Q: How does a binder hold on to a site that pairs a strand's hydrogen-bonding backbone with helices carrying both greasy and charged side chains? The target is a RelE/StbE family mRNA interferase toxin from Candidatus Beckwithbacteria, and the binder is a nanobody.

Target sequence: MTGKTVKIEFSSAFSRHLKKLNPQIRKKLPALMVIFSGDPFHRRLKTHKLTGKLKDKYTFSLAPNLRIVFTFIDNNQTALFIDIGAHNQVYR

Starting nanobody: DVQLVESGGGLVQPGGSLRLSCAASGFTFSDYTVGWFRQAPGKEREFIGSIDSKHGIEFYAVSEKGRFTISRDNSKNTLYLQMNSLRPEDTAVYYCAASSDMLILVDPDYWGQGTLVTVSS

Predicted starting complex, target first:
Amino acid sequence: MTGKTVKIEFSSAFSRHLKKLNPQIRKKLPALMVIFSGDPFHRRLKTHKLTGKLKDKYTFSLAPNLRIVFTFIDNNQTALFIDIGAHNQVYR
Amino acid sequence: DVQLVESGGGLVQPGGSLRLSCAASGFTFSDYTVGWFRQAPGKEREFIGSIDSKHGIEFYAVSEKGRFTISRDNSKNTLYLQMNSLRPEDTAVYYCAASSDMLILVDPDYWGQGTLVTVSS
Repeated sequence: MTGKTVKIEFSSAFSRHLKKLNPQIRKKLPALMVIFSGDPFHRRLKTHKLTGKLKDKYTFSLAPNLRIVFTFIDNNQTALFIDIGAHNQVYR
Repeated sequence: DVQLVESGGGLVQPGGSLRLSCAASGFTFSDYTVGWFRQAPGKEREFIGSIDSKHGIEFYAVSEKGRFTISRDNSKNTLYLQMNSLRPEDTAVYYCAASSDMLILVDPDYWGQGTLVTVSS
């Protein structure tokens, strides 16, 4: 991304789960969002593409057992954050 | 004293456009994430979108994508909301908000008083 950041959209599910997160974990998200907006595949995010039913989606790490599921829209100019939760919750 | 004062609301026809402004004072505007919320009659206040203090990262609620654009001018301590292709369901009181936290949708530090937008024939 040559000088342009990726825009971020939040689904309603993501927003509800974000409001329920432990505040100390939630405080980590801003720094990760700065990194994400510059490079969604930055090594610190541990971003990877999902397979199977979720093959058009990606996750990145917020905390050791907590991930964010997202997809790209608008020719990869925007990332839609679909959900957030523990490992077994986000793969349901 | 912290103040956020919205302006630019009014009556607009469906399909029309409107630009809202929010003038900020009483805090270091460039250090705050700023954003827009709205509350339609009988509904809870909902997040529209925001732009953070240092990096220009734009966050939008998915329902508003493509029609609304948020911008800020730190030299004027002003936040803007450009609304296009307005629909009757966009009728609401629109609120400006500010937060020292990038995640303004969780709990803003400051709120404006609101400006009414009515979309009607």

A: The structures and binding effects discussed here are all computed, with no experimental test behind them. Numbering runs sequentially along each chain.

At the start, the nanobody's framework residues Y60 and V62 form backbone hydrogen bonds with the target strand carrying I8 and F10. In CDR2, E58 forms a salt bridge with target K7, F59 rests against I8, F10 and M33, and H55 and I57 meet V34. CDR3 lays M102, L103, L105 and V106 against the target's helices.

Q: All substitutions are in the nanobody. What does the first trial, I57→H/L105→F, do?

A: It is predicted to weaken binding greatly. Beforehand, I57 touches target V34 and S37, and L105 touches F10, S15, L18 and K19. The variant has no reliable pose, so its contacts cannot be read and neither substitution can be singled out. The starting sequence remains the working design.

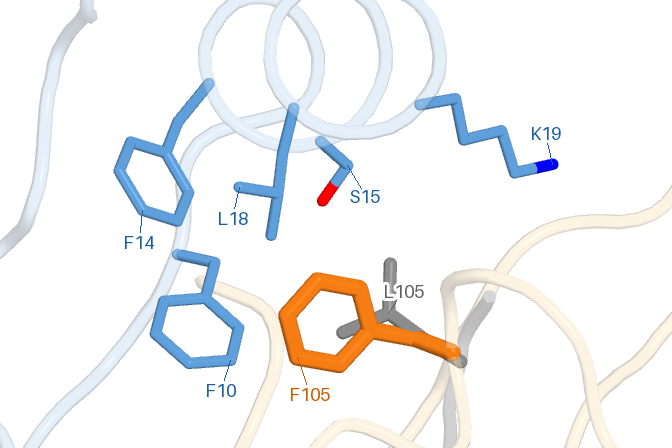
L105→F near target F10, S15, L18 and K19, with the old side chain in gray, the new one in orange and target residues in blue. In every panel, a dashed line is a polar contact in that particular model; the text counts only contacts that most of the models share.

Q: What about L103→Q/L105→H?

A: Predicted binding is sharply reduced, and the pair is dropped. L103 sits among target L18, R26, L29, P30 and M33, with L105 also reaching L18. The variant cannot be placed with confidence. Polar groups plausibly suit this largely hydrophobic patch poorly, since burying them costs hydrogen bonds to water.

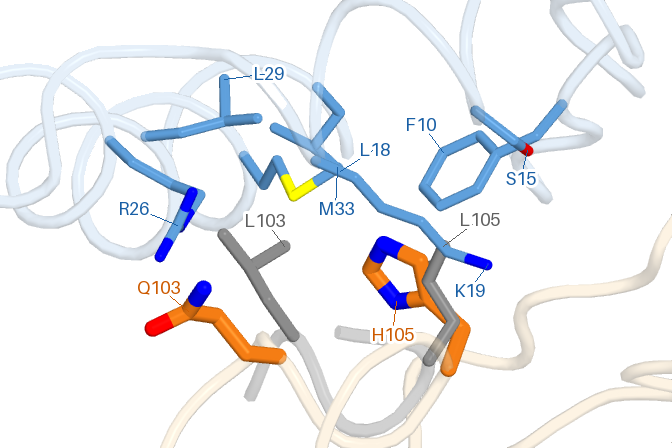
L103→Q/L105→H laid onto the earlier design's pose, near target F10, L18, R26 and L29.

Q: And L103→M alone?

A: This is predicted to weaken binding, so leucine stays. Again, no dependable pose shows what replaces its contacts with the helices. Methionine is also nonpolar, which suggests that leucine's branched, less flexible shape matters too.

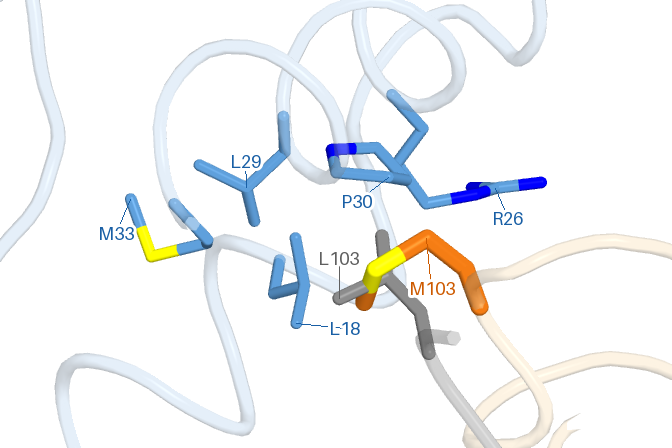
L103→M beside target L18, R26, L29, P30 and M33.

Q: What happens with F59→T in CDR2?

A: Predicted binding is greatly improved, and T59 enters the working design. Phenylalanine touches target I8, F10 and M33, whereas threonine touches only F10. Nearby, E58 gains packing against target K7, while L105 loses target L18. Position 59 adjoins the backbone pairing with the target, so one inference is that a compact, beta-branched residue, which favors strand geometry, fits better than a ring.

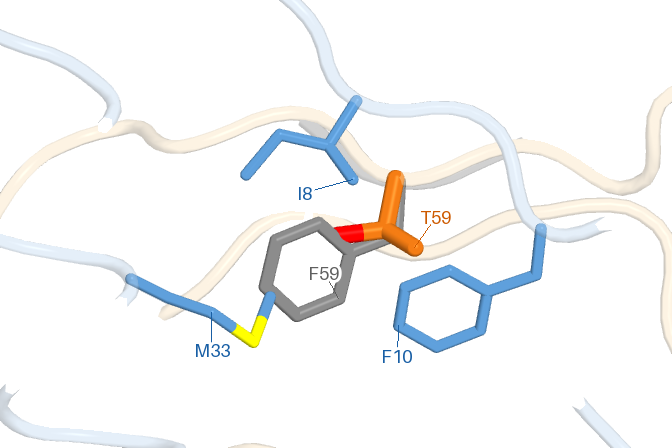
F59→T beside target I8, F10 and M33.

Q: How does T59→I/D107→E fare?

A: The pair is predicted to strengthen binding, and both substitutions are carried forward. Isoleucine keeps target F10 and adds M33, although L105 loses target K19. Residue 107 in CDR3 makes no persistent target contact as either acid. Trading threonine's hydroxyl for hydrocarbon while keeping the branch is a plausible source of the gain, but this trial does not separate the two substitutions.

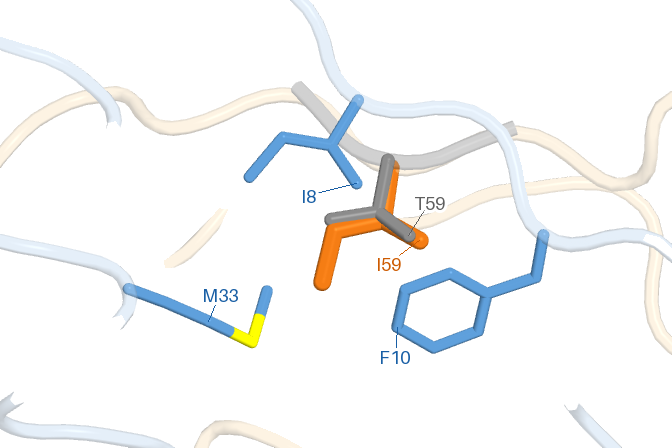
T59→I beside target I8, F10 and M33.

Q: What does I59→F do in this background?

A: It reduces predicted binding by a wide margin, so I59 stays. The ring keeps target F10 and M33 and regains I8, so lost contacts do not explain the result. Touching more of the target need not mean fitting it better, and the ring may sit awkwardly beside the paired strands.

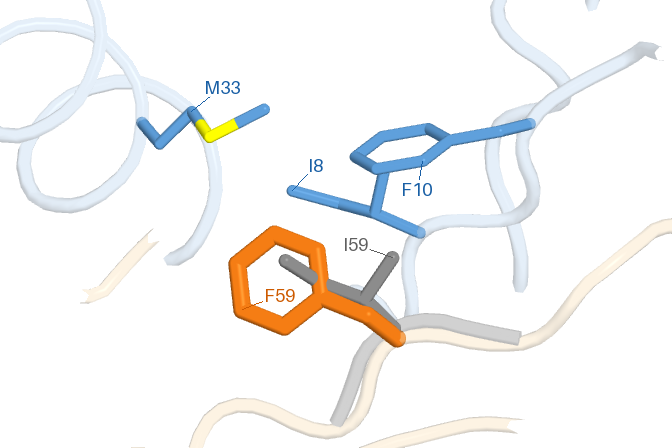
I59→F beside target I8, F10 and M33.

Q: What about swapping isomers, with L103→I?

A: Predicted binding is reduced, and L103 is retained. In the working design, leucine reaches target L18, R26, L29 and P30; isoleucine misses R26. Its neighbors change too: L105 trades target S15 for K19, and V106 loses target L18. Moving the branch closer to the backbone seems to alter how this stretch of CDR3 settles.

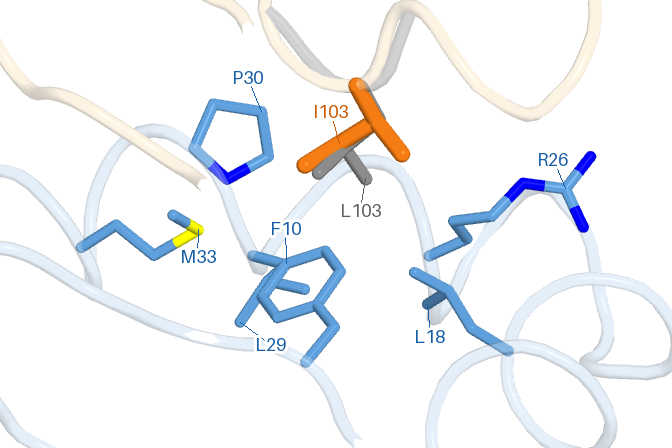
L103→I among target L18, R26, L29 and P30.

Q: And I59→F/V106→D?

A: Together they are predicted to weaken binding greatly, and neither is kept. F59 again touches target I8, F10 and M33. V106 lies against target L18 and R26, but aspartate holds no lasting contact, even with the positively charged arginine. V62, M102 and L103 also lose target L80, M33 and L18, respectively. Because I59→F alone is already very costly, aspartate's share is uncertain.

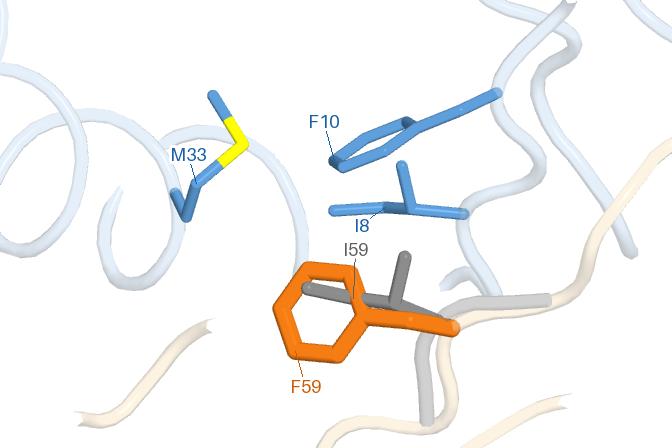
I59→F shown with target I8, F10 and M33.

Q: What comes of I57→H/I59→G?

A: Predicted binding falls steeply, so both isoleucines stay. I57 covers target V34 and S37, and I59 covers F10 and M33; the variant yields no trustworthy pose. Glycine removes a side chain and loosens the backbone, while histidine brings a polar ring, and either could contribute.

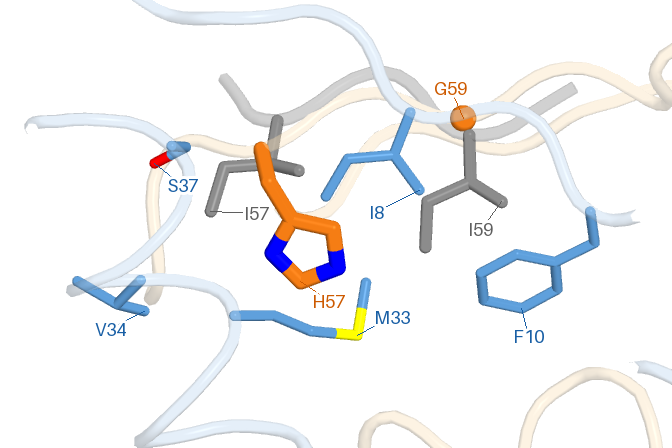
I57→H/I59→G laid onto the earlier design's pose, near target F10, M33, V34 and S37.

Q: How about I59→F/L105→F?

A: Predicted binding is much reduced, leaving the working design as it is. F59 adds target I8 as before. F105 keeps target F10 and L18 but exchanges S15 for K19, and V106 loses target L18. The ring at 105 may displace its neighbor, though F59 alone could account for a large drop.

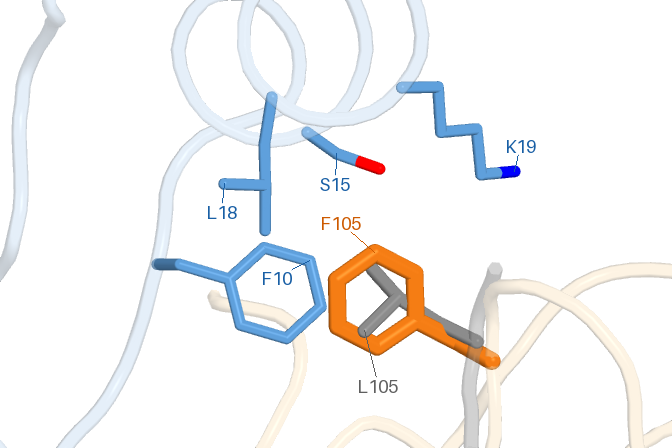
L105→F beside target F10, S15, L18 and K19.

Q: What does E58→D do?

A: It is predicted to weaken binding, and E58 is kept. Glutamate makes both a salt bridge with target K7 and a backbone hydrogen bond with I8. Aspartate loses both and only grazes I8, although I57 gains target M33. The charge is the same, so the likely problem is reach, as aspartate is one methylene shorter.

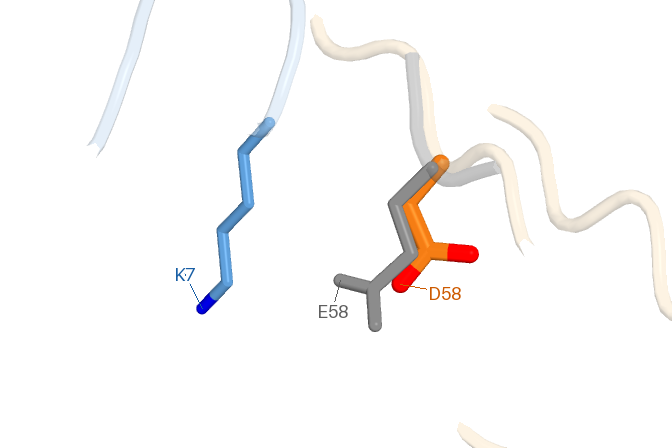
E58→D beside target K7.

Q: And L105→M?

A: Predicted binding is reduced, so leucine remains. L105 spans target F10, S15 and L18, while methionine retains only F10, which L103 now also touches. The unbranched chain apparently fills the space between strand and helix less well.

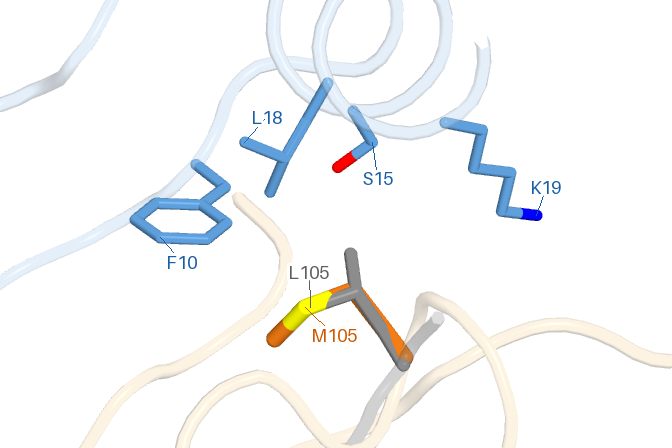
L105→M beside target F10, S15, L18 and K19.

Q: What happens with I59→Y?

A: Tyrosine is predicted to weaken binding and is not adopted. Like phenylalanine, it adds target I8 to F10 and M33, and here V106 loses target L18. This fits a preference for beta-branched residues over rings. Yet the penalty is smaller than phenylalanine's, which neither size nor the contacts explain.

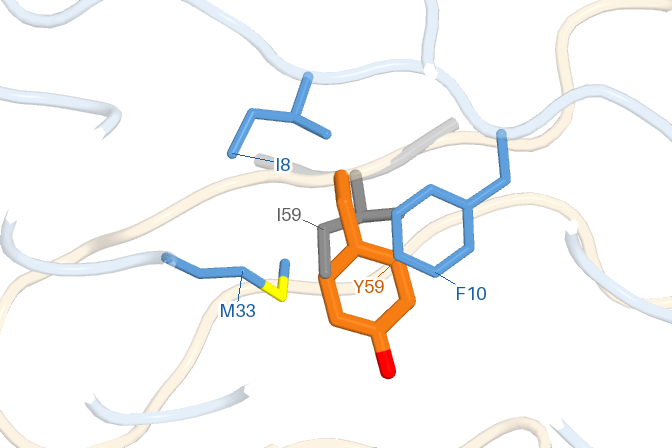
I59→Y beside target I8, F10 and M33.

Q: How does V106→K turn out?

A: Predicted binding is greatly reduced, and valine stays. Lysine still touches target R26 but gives up L18. Meanwhile, L103 loses target R26 and L105 loses target S15. A positive charge beside arginine, together with lost hydrophobic packing, may unsettle the loop.

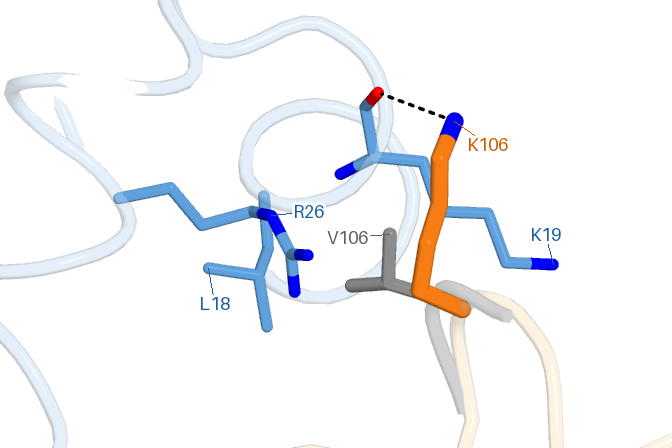
V106→K beside target L18, K19 and R26.

Q: What about D101→E in CDR3?

A: Predicted binding is essentially unchanged, and the working design keeps D101. Aspartate only brushes target P30, and glutamate makes no consistent contact. This position seems peripheral enough that the acid's length matters little.

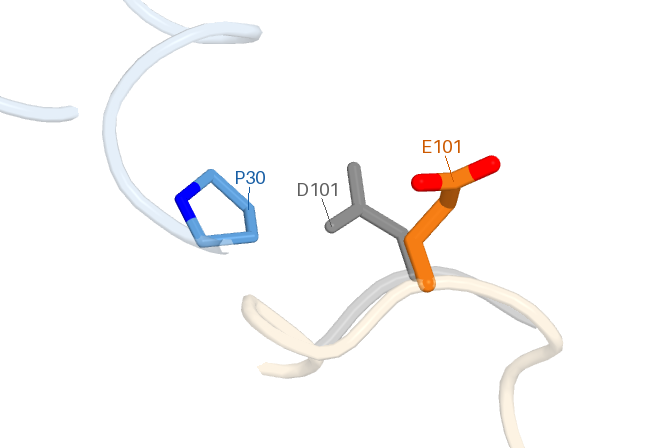
D101→E near target P30.

Q: And E58→Y/L105→Y?

A: The pair is predicted to weaken binding greatly and is set aside. Y58 keeps the backbone hydrogen bond with target I8 but loses the salt bridge to K7. Y105 retains target F10, S15 and L18 and adds K19, while I57 gains target M33 and L103 gains target F10. The added packing may fail to repay the lost charge pair, or a ring may fit poorly at 105; the two effects are not separated.

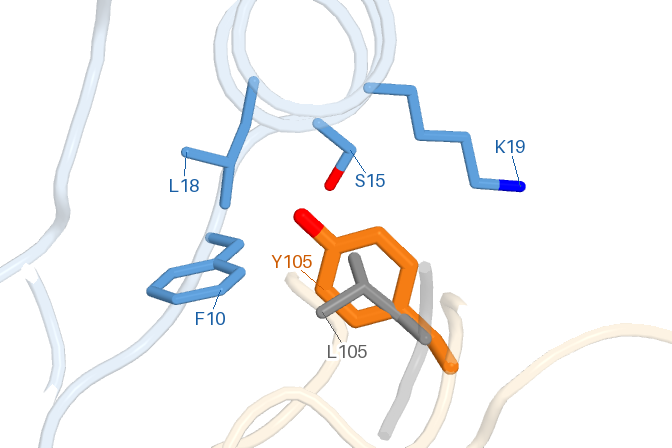
L105→Y beside target F10, S15, L18 and K19.

Q: Which design comes out best overall?

A: The one carrying F59→I/D107→E relative to the start. Its predicted binding is greatly improved, and its interface is modeled with confidence.

Final nanobody: DVQLVESGGGLVQPGGSLRLSCAASGFTFSDYTVGWFRQAPGKEREFIGSIDSKHGIEIYAVSEKGRFTISRDNSKNTLYLQMNSLRPEDTAVYYCAASSDMLILVEPDYWGQGTLVTVSS

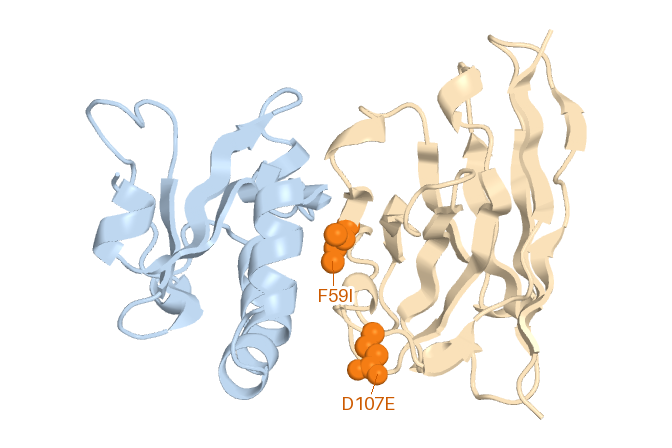
The whole final complex, with the target in pale blue, the nanobody in pale orange and the substituted side chains I59 and E107 as orange spheres.

Q: What does this target want from a binder?

A: The predictions favor backbone pairing flanked by compact hydrophobic side chains. Nanobody E58, Y60 and V62 hydrogen-bond to the target strand at I8 and F10, and position 58 does best with an acid long enough to reach target K7. Position 59 favors a beta-branched residue over phenylalanine or tyrosine, with isoleucine against target F10 and M33 in the best design.

On the helices, the predictions favor leucine at nanobody positions 103 and 105 and valine at 106, gathered around target L18. H55, I57 and M102 add packing, though none is varied alone. The substitutions to avoid are rings at 59, aspartate at 58, lysine at 106, methionine at either leucine and isoleucine at 103. Polar residues at 103 and 105, and rings at 105, also look unfavorable, but appear only in paired substitutions. Across this site, modeled binding seems to depend more on shape and reach than on how many residues a side chain touches.